Designing a minibinder against FlgN

The target is the FlgN protein from Christensenella hongkongensis.

Target sequence: MVERLVGALDQLSALYEKMLELSTRKNECIVKSDVQAVGDIVKEEWLLLSEIGKAEEERARVVCEIDAGVVAGTENITVQNVIDAAQGEEKKRLSAVVDRLKALIDMQKKLNAESRALIELQLQYVDFMINTFLKEPQVSNIYGNSGIVEETETEHKGIIDNQV

Starting minibinder sequence: DDDDDDDDDDEDDELKKLRRELARALLQQRQLIELLGESHEIRKLIADARRSGKSDKSRKDVYIKLRLLKRALDDFLDFFDDDDSD

Every structure and every verdict on binding here comes from computation, and none has been measured.

Our first candidate makes two mutations in the binder's first helix, E21D and L32Y. I'd call the pair a predicted winner for binding. Glu21 only grazes the target's Lys109, and the shorter aspartate makes no lasting contact. Leu32 rests against the target's Ile119 and Leu123, and tyrosine keeps that packing with a broader side chain. Nearby, the binder's Leu26 picks up the target's Val42, and its Gln29 settles against the target's Lys26. The ring may fill this hydrophobic patch better, but the mutations arrive together, so neither can claim the credit. This becomes the working design.

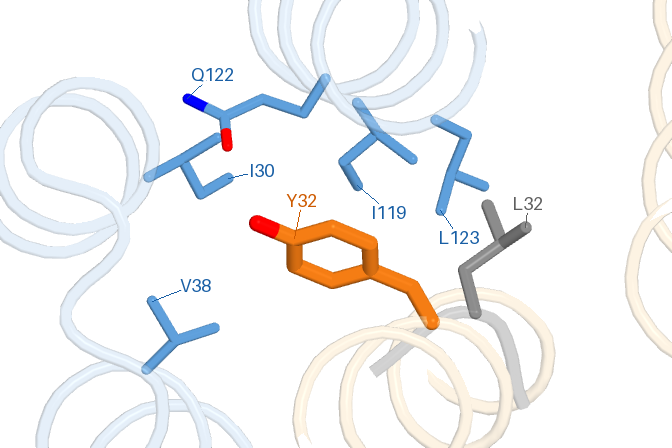
L32Y is shown with the target's Ile119, Gln122 and Leu123, with the old side chain in gray, the new one in orange and target residues in blue. In every panel, a dashed line is a polar contact in that particular model; the discussion ignores those that don't recur across predictions.

If L36M and R50A are introduced next, the predicted verdict is improvement. Leu36, on the first helix, lies against the target's Ser33 and Val35. Methionine keeps Val35 and reaches Leu123 and Val126, plausibly because a long, flexible side chain can follow this nonpolar surface further. Farther along the helix, alanine gives up the salt bridge from Arg50 to the target's Glu136, so that bridge appears dispensable in this pairing. We carry both mutations forward.

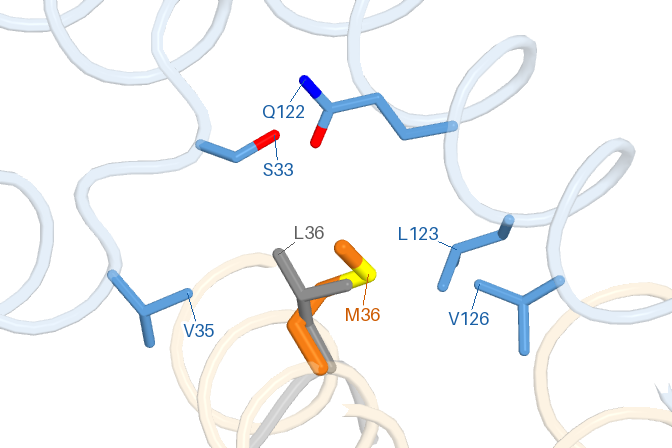
L36M is shown with the target's Ser33, Val35, Leu123 and Val126.

Should L15R and L18F be made, recognition of the target is expected to continue about unaltered. Leu15, early in the first helix, touches the target's Tyr16, Leu101 and Ile105. Arginine loses Tyr16 and forms a salt bridge with Glu56, but it also puts its positive charge near the target's Arg59. Phenylalanine at 18 keeps the leucine's contacts with Tyr16, Ile105 and Gln108 and adds Lys109. The gains and costs may simply cancel, and the working design stays as it is.

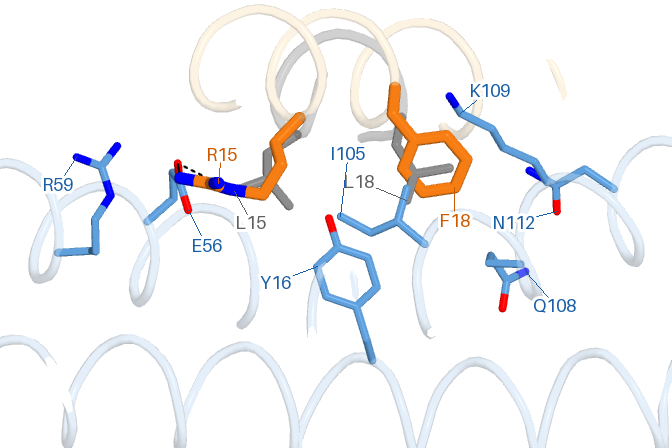
L15R and L18F are shown with the target's Tyr16, Glu56, Arg59, Ile105, Gln108 and Lys109.

The combined D12E and Y63L change is predicted to be roughly neutral for binding. Near the start of the first helix, glutamate preserves the salt bridge that Asp12 makes with the target's Arg59. On the second helix, Tyr63 lies against the target's Leu134, Val139 and Tyr143, whereas leucine only brushes Leu134 and Tyr143. You might expect that loss to cost something, and the contacts don't explain why it seems not to. We keep neither mutation.

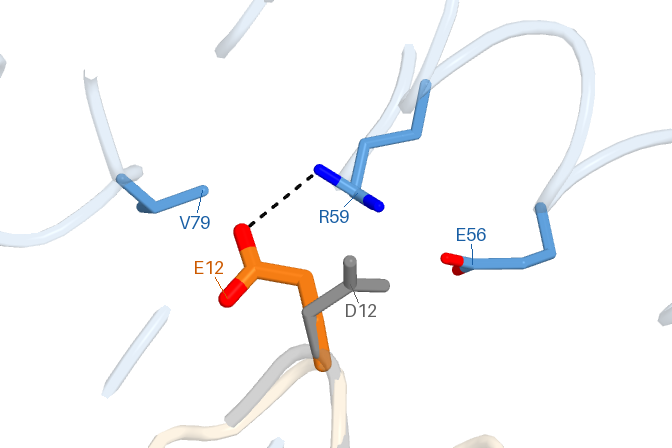
D12E is shown with the target's Glu56, Arg59 and Val79.

Now take L66K and F80N, both on the second helix. I'd call this pair a predicted loser for binding. Leu66 sits against the target's Ile130 and Phe133. Lysine trades Phe133 for Leu134 and brings a charge onto a hydrophobic surface, while the binder's Lys70 loses its hold on Ile130 and Asn131. Asparagine at 80 adds a hydrogen bond to the target's Arg116 but gives up the phenylalanine's packing against Glu120. Either swap of a nonpolar side chain for a polar one could be responsible, and both are dropped.

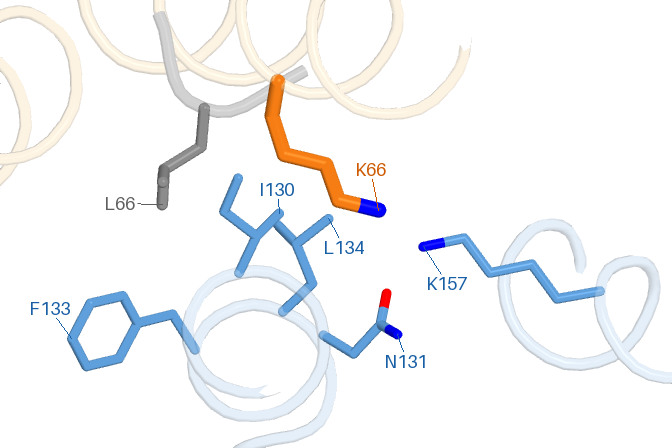
L66K is shown with the target's Ile130, Asn131, Phe133 and Leu134.

If Q28H and L66M are introduced, the computed verdict is essentially no change. Gln28, on the first helix, has only a glancing contact with the target's Arg116, and histidine has no persistent partner. Methionine at 66 covers Ile130 and Phe133 just as leucine does. Set beside the lysine, this suggests that position 66 cares more about being hydrophobic than about its exact shape. The working design is unchanged.

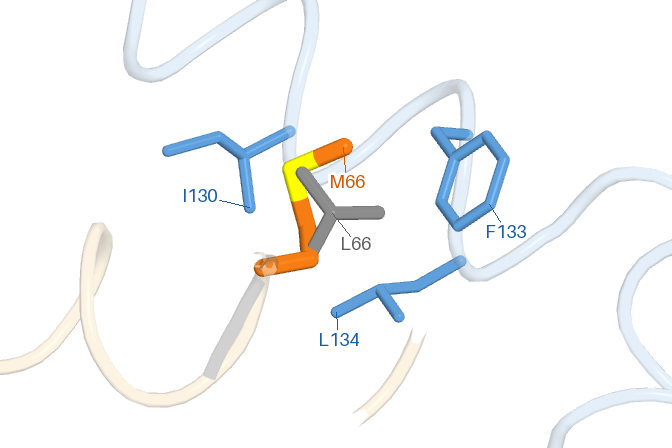
L66M is shown with the target's Ile130, Phe133 and Leu134.

Should A23N and L35P be made, predicted recognition of the target deteriorates sharply. Both positions are in the first helix, where Ala23 sits against the target's Trp46 and Leu35 against its Leu123. The mutant cannot be placed on the target with confidence, so there are no new contacts to read. Proline lacks the backbone hydrogen that a helix needs for its hydrogen bonding, which makes it the natural suspect. A polar asparagine pressed against tryptophan could also contribute. We discard this candidate.

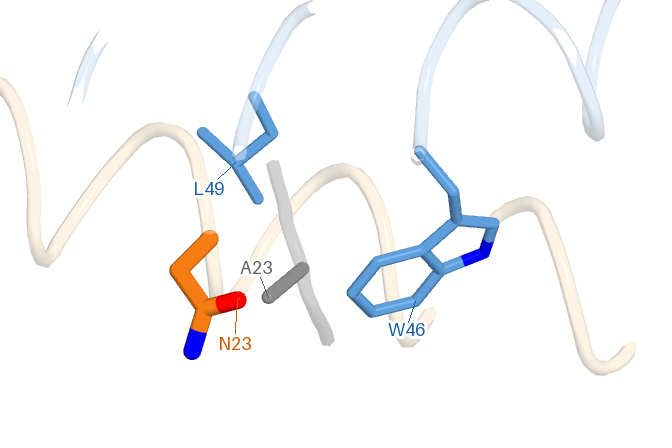
A23N is shown with the target's Trp46 and Leu49.

The A23W and Y32F change hurts predicted binding. Tryptophan at 23 keeps the contact with the target's Trp46 and adds Leu49, though it is a great deal of bulk to put where an alanine fits. In the working design as it now stands, Tyr32 also reaches the target's Ile30 and hydrogen-bonds to Gln122. Phenylalanine still lies against Ile119, Gln122 and Leu123, but it loses Ile30 and has no hydroxyl to make that bond. The missing bond, crowding at 23, or both may explain the decline. Ala23 and Tyr32 stay.

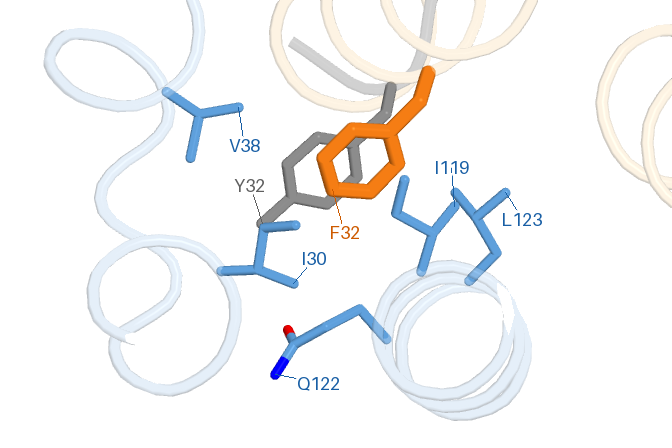
Y32F is shown with the target's Ile30, Ile119, Gln122 and Leu123.

Next come E11L and R43A, and I'd call them a predicted winner for binding. Glu11, at the start of the first helix, lies against the target's Val98 and forms a salt bridge with Lys102. Leucine gives up the bridge, keeps the packing against both, and adds Val79 and Leu101. The surroundings are largely hydrophobic, so a nonpolar side chain may be worth more here than an ion pair. Arg43, late in the same helix, scarcely reaches the target's Met129, and alanine lets it go. The contacts point toward the leucine, although it is not tested alone. Both mutations join the working design.

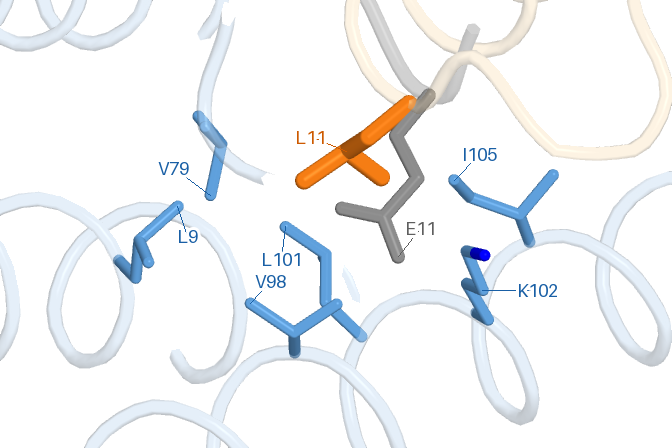
E11L is shown with the target's Val79, Val98, Leu101 and Lys102.

If D21E and L69A are introduced, the predicted verdict is severe impairment. Glutamate at 21 restores the starting residue and its faint contact with the target's Lys109. On the second helix, Leu69 packs against the target's Ile130, which alanine can hardly reach. I suspect the truncation, since it could leave a hollow at the interface or loosen the binder's own helices. Still, the two mutations aren't separated, and the small change in contacts doesn't account for so large a drop. Neither is kept.

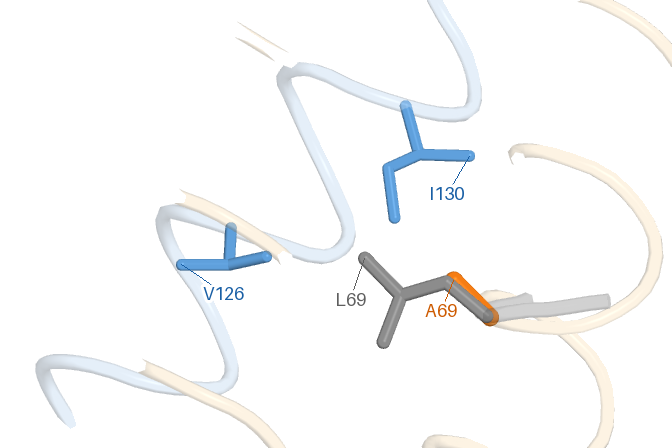
L69A is shown with the target's Val126 and Ile130.

Should D8Q and I33Y be made, recognition of the target is expected to deteriorate. Position 8 is in the binder's opening loop, and neither residue there holds on to the target. Ile33, on the first helix, fits against the target's Val35, Val38, Gly39 and Val42. Tyrosine loses Val35, and its long ring and polar hydroxyl may be a poor match for this surface of small, nonpolar residues. The working design stands.

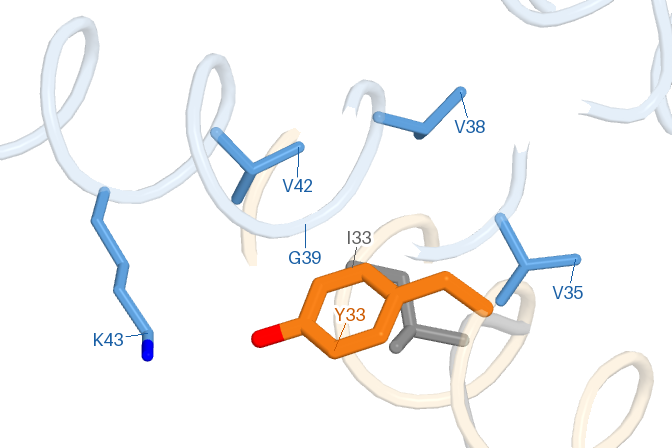
I33Y is shown with the target's Val35, Val38, Gly39 and Val42.

The D9P and K54R change is about neutral for modelled binding. At position 9, in the opening loop, aspartate and proline alike only skim the target's Lys102. At 54, in the loop between the helices, neither lysine nor arginine engages the target. Notice that proline is tolerated here, presumably because there is no helix for it to disrupt. We move on without either mutation.

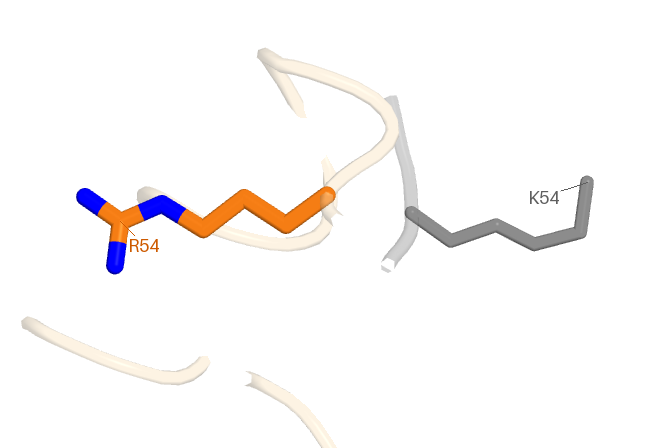
K54R is shown with the old binder laid onto the new pose, and no target residue is close enough to be drawn.

Consider R19I and I33F, both on the first helix. I'd call this pair a predicted loser for binding. Arg19 lies along the target's Leu49, Ile52 and Gly53, and isoleucine keeps the first two while exchanging Gly53 for Glu56. Phenylalanine at 33 touches the same valines and glycine as Ile33, so the contacts alone give no clear explanation. But both candidates with a ring at 33 do worse, which hints that bulk, rather than just tyrosine's hydroxyl, is the trouble. Losing the arginine may matter too. Both mutations are set aside.

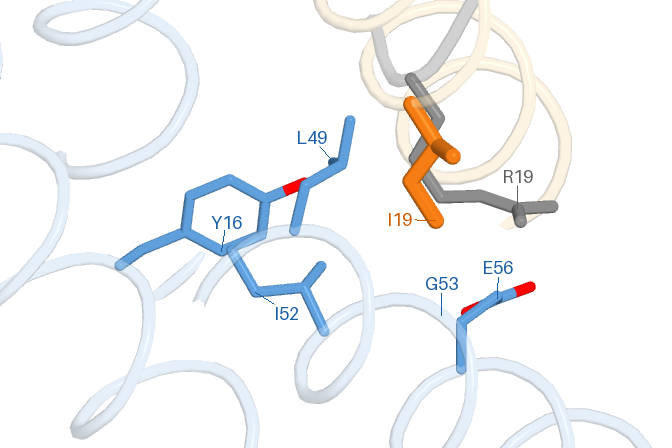
R19I is shown with the target's Leu49, Ile52, Gly53 and Glu56.

If D9K and L27F are introduced, the predicted verdict is little or no change. Reversing the charge at loop position 9 leaves the same marginal contact with the target's Lys102. On the first helix, Leu27 rests on the target's Trp46, while phenylalanine makes only light contact with it. Offering one aromatic ring to another does not guarantee that they will stack. We stay with the working design.

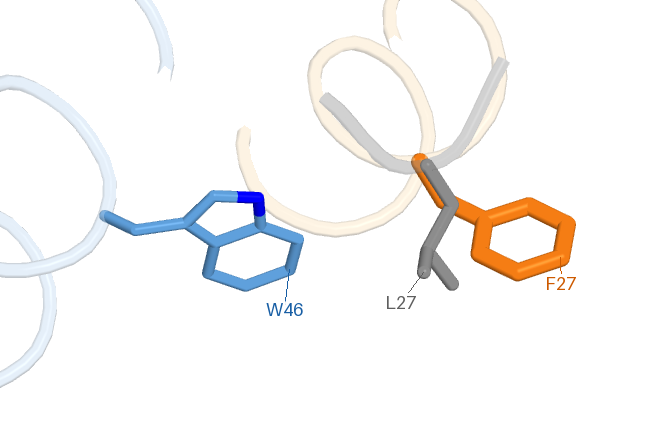
L27F is shown with the target's Trp46.

Should D21Q and Q28E be made, predicted recognition continues much as before. Glutamine at 21 just brushes the target's Lys109, which the aspartate does not steadily reach. Glutamate at 28 turns a slight contact with the target's Arg116 into a salt bridge. That looks attractive, but an ion pair has to pay for the water it displaces, which may be why we see no net gain. Neither mutation is adopted.

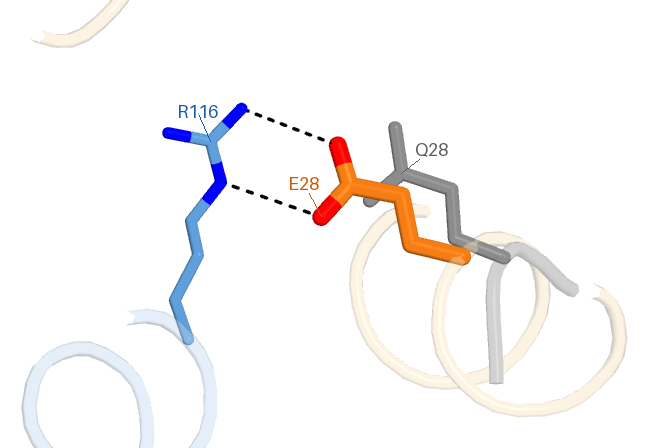
Q28E is shown with the target's Arg116.

The best design overall is therefore the ninth candidate, carrying E11L, E21D, L32Y, L36M, R43A and R50A. Its predicted binding is far better than that of the starting design, and its interface is modelled with confidence.

Final sequence: DDDDDDDDDDLDDELKKLRRDLARALLQQRQYIELMGESHEIAKLIADAARSGKSDKSRKDVYIKLRLLKRALDDFLDFFDDDDSD

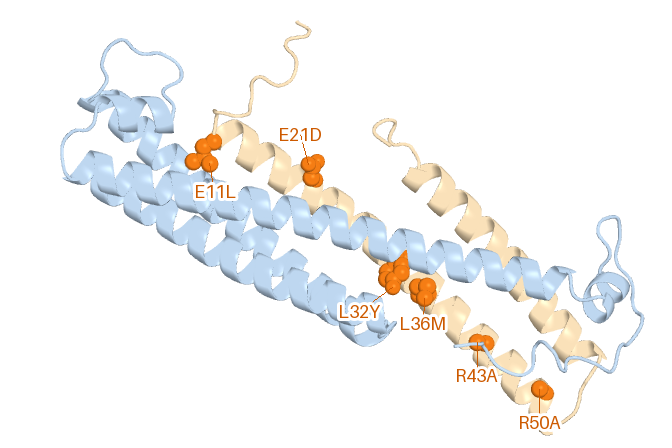
The whole final complex is shown with the target in pale blue, the binder in pale orange and the side chains that differ from the start as orange spheres.

So what does FlgN want from a binder? Bearing in mind that every mutation is tested with a partner, the predictions favor well-fitted hydrophobic side chains along both helices. On the binder's first helix, they favor leucine at 11 against the target's Val79, Val98 and Leu101, and a small alanine at 23 against Trp46. Further along, they favor tyrosine at 32, covering Ile119 and Leu123 while hydrogen-bonding to Gln122, a compact isoleucine at 33 among the target's valines, and methionine at 36 against Leu123 and Val126. On the second helix, they favor leucine or methionine at 66 against Ile130 and Phe133, leucine at 69 against Ile130, and keeping phenylalanine at 80 beside Arg116.

The predictions argue against proline within the first helix, rings at 33, either bulk or polarity at 23, a charge at 66 and truncation at 69. Changes at binder positions 9, 28 and 54 appear to matter little. And salt bridges alone are a poor guide here, since candidates that add one gain nothing clear, while two that give one up for a gain in nonpolar packing are predicted to bind better.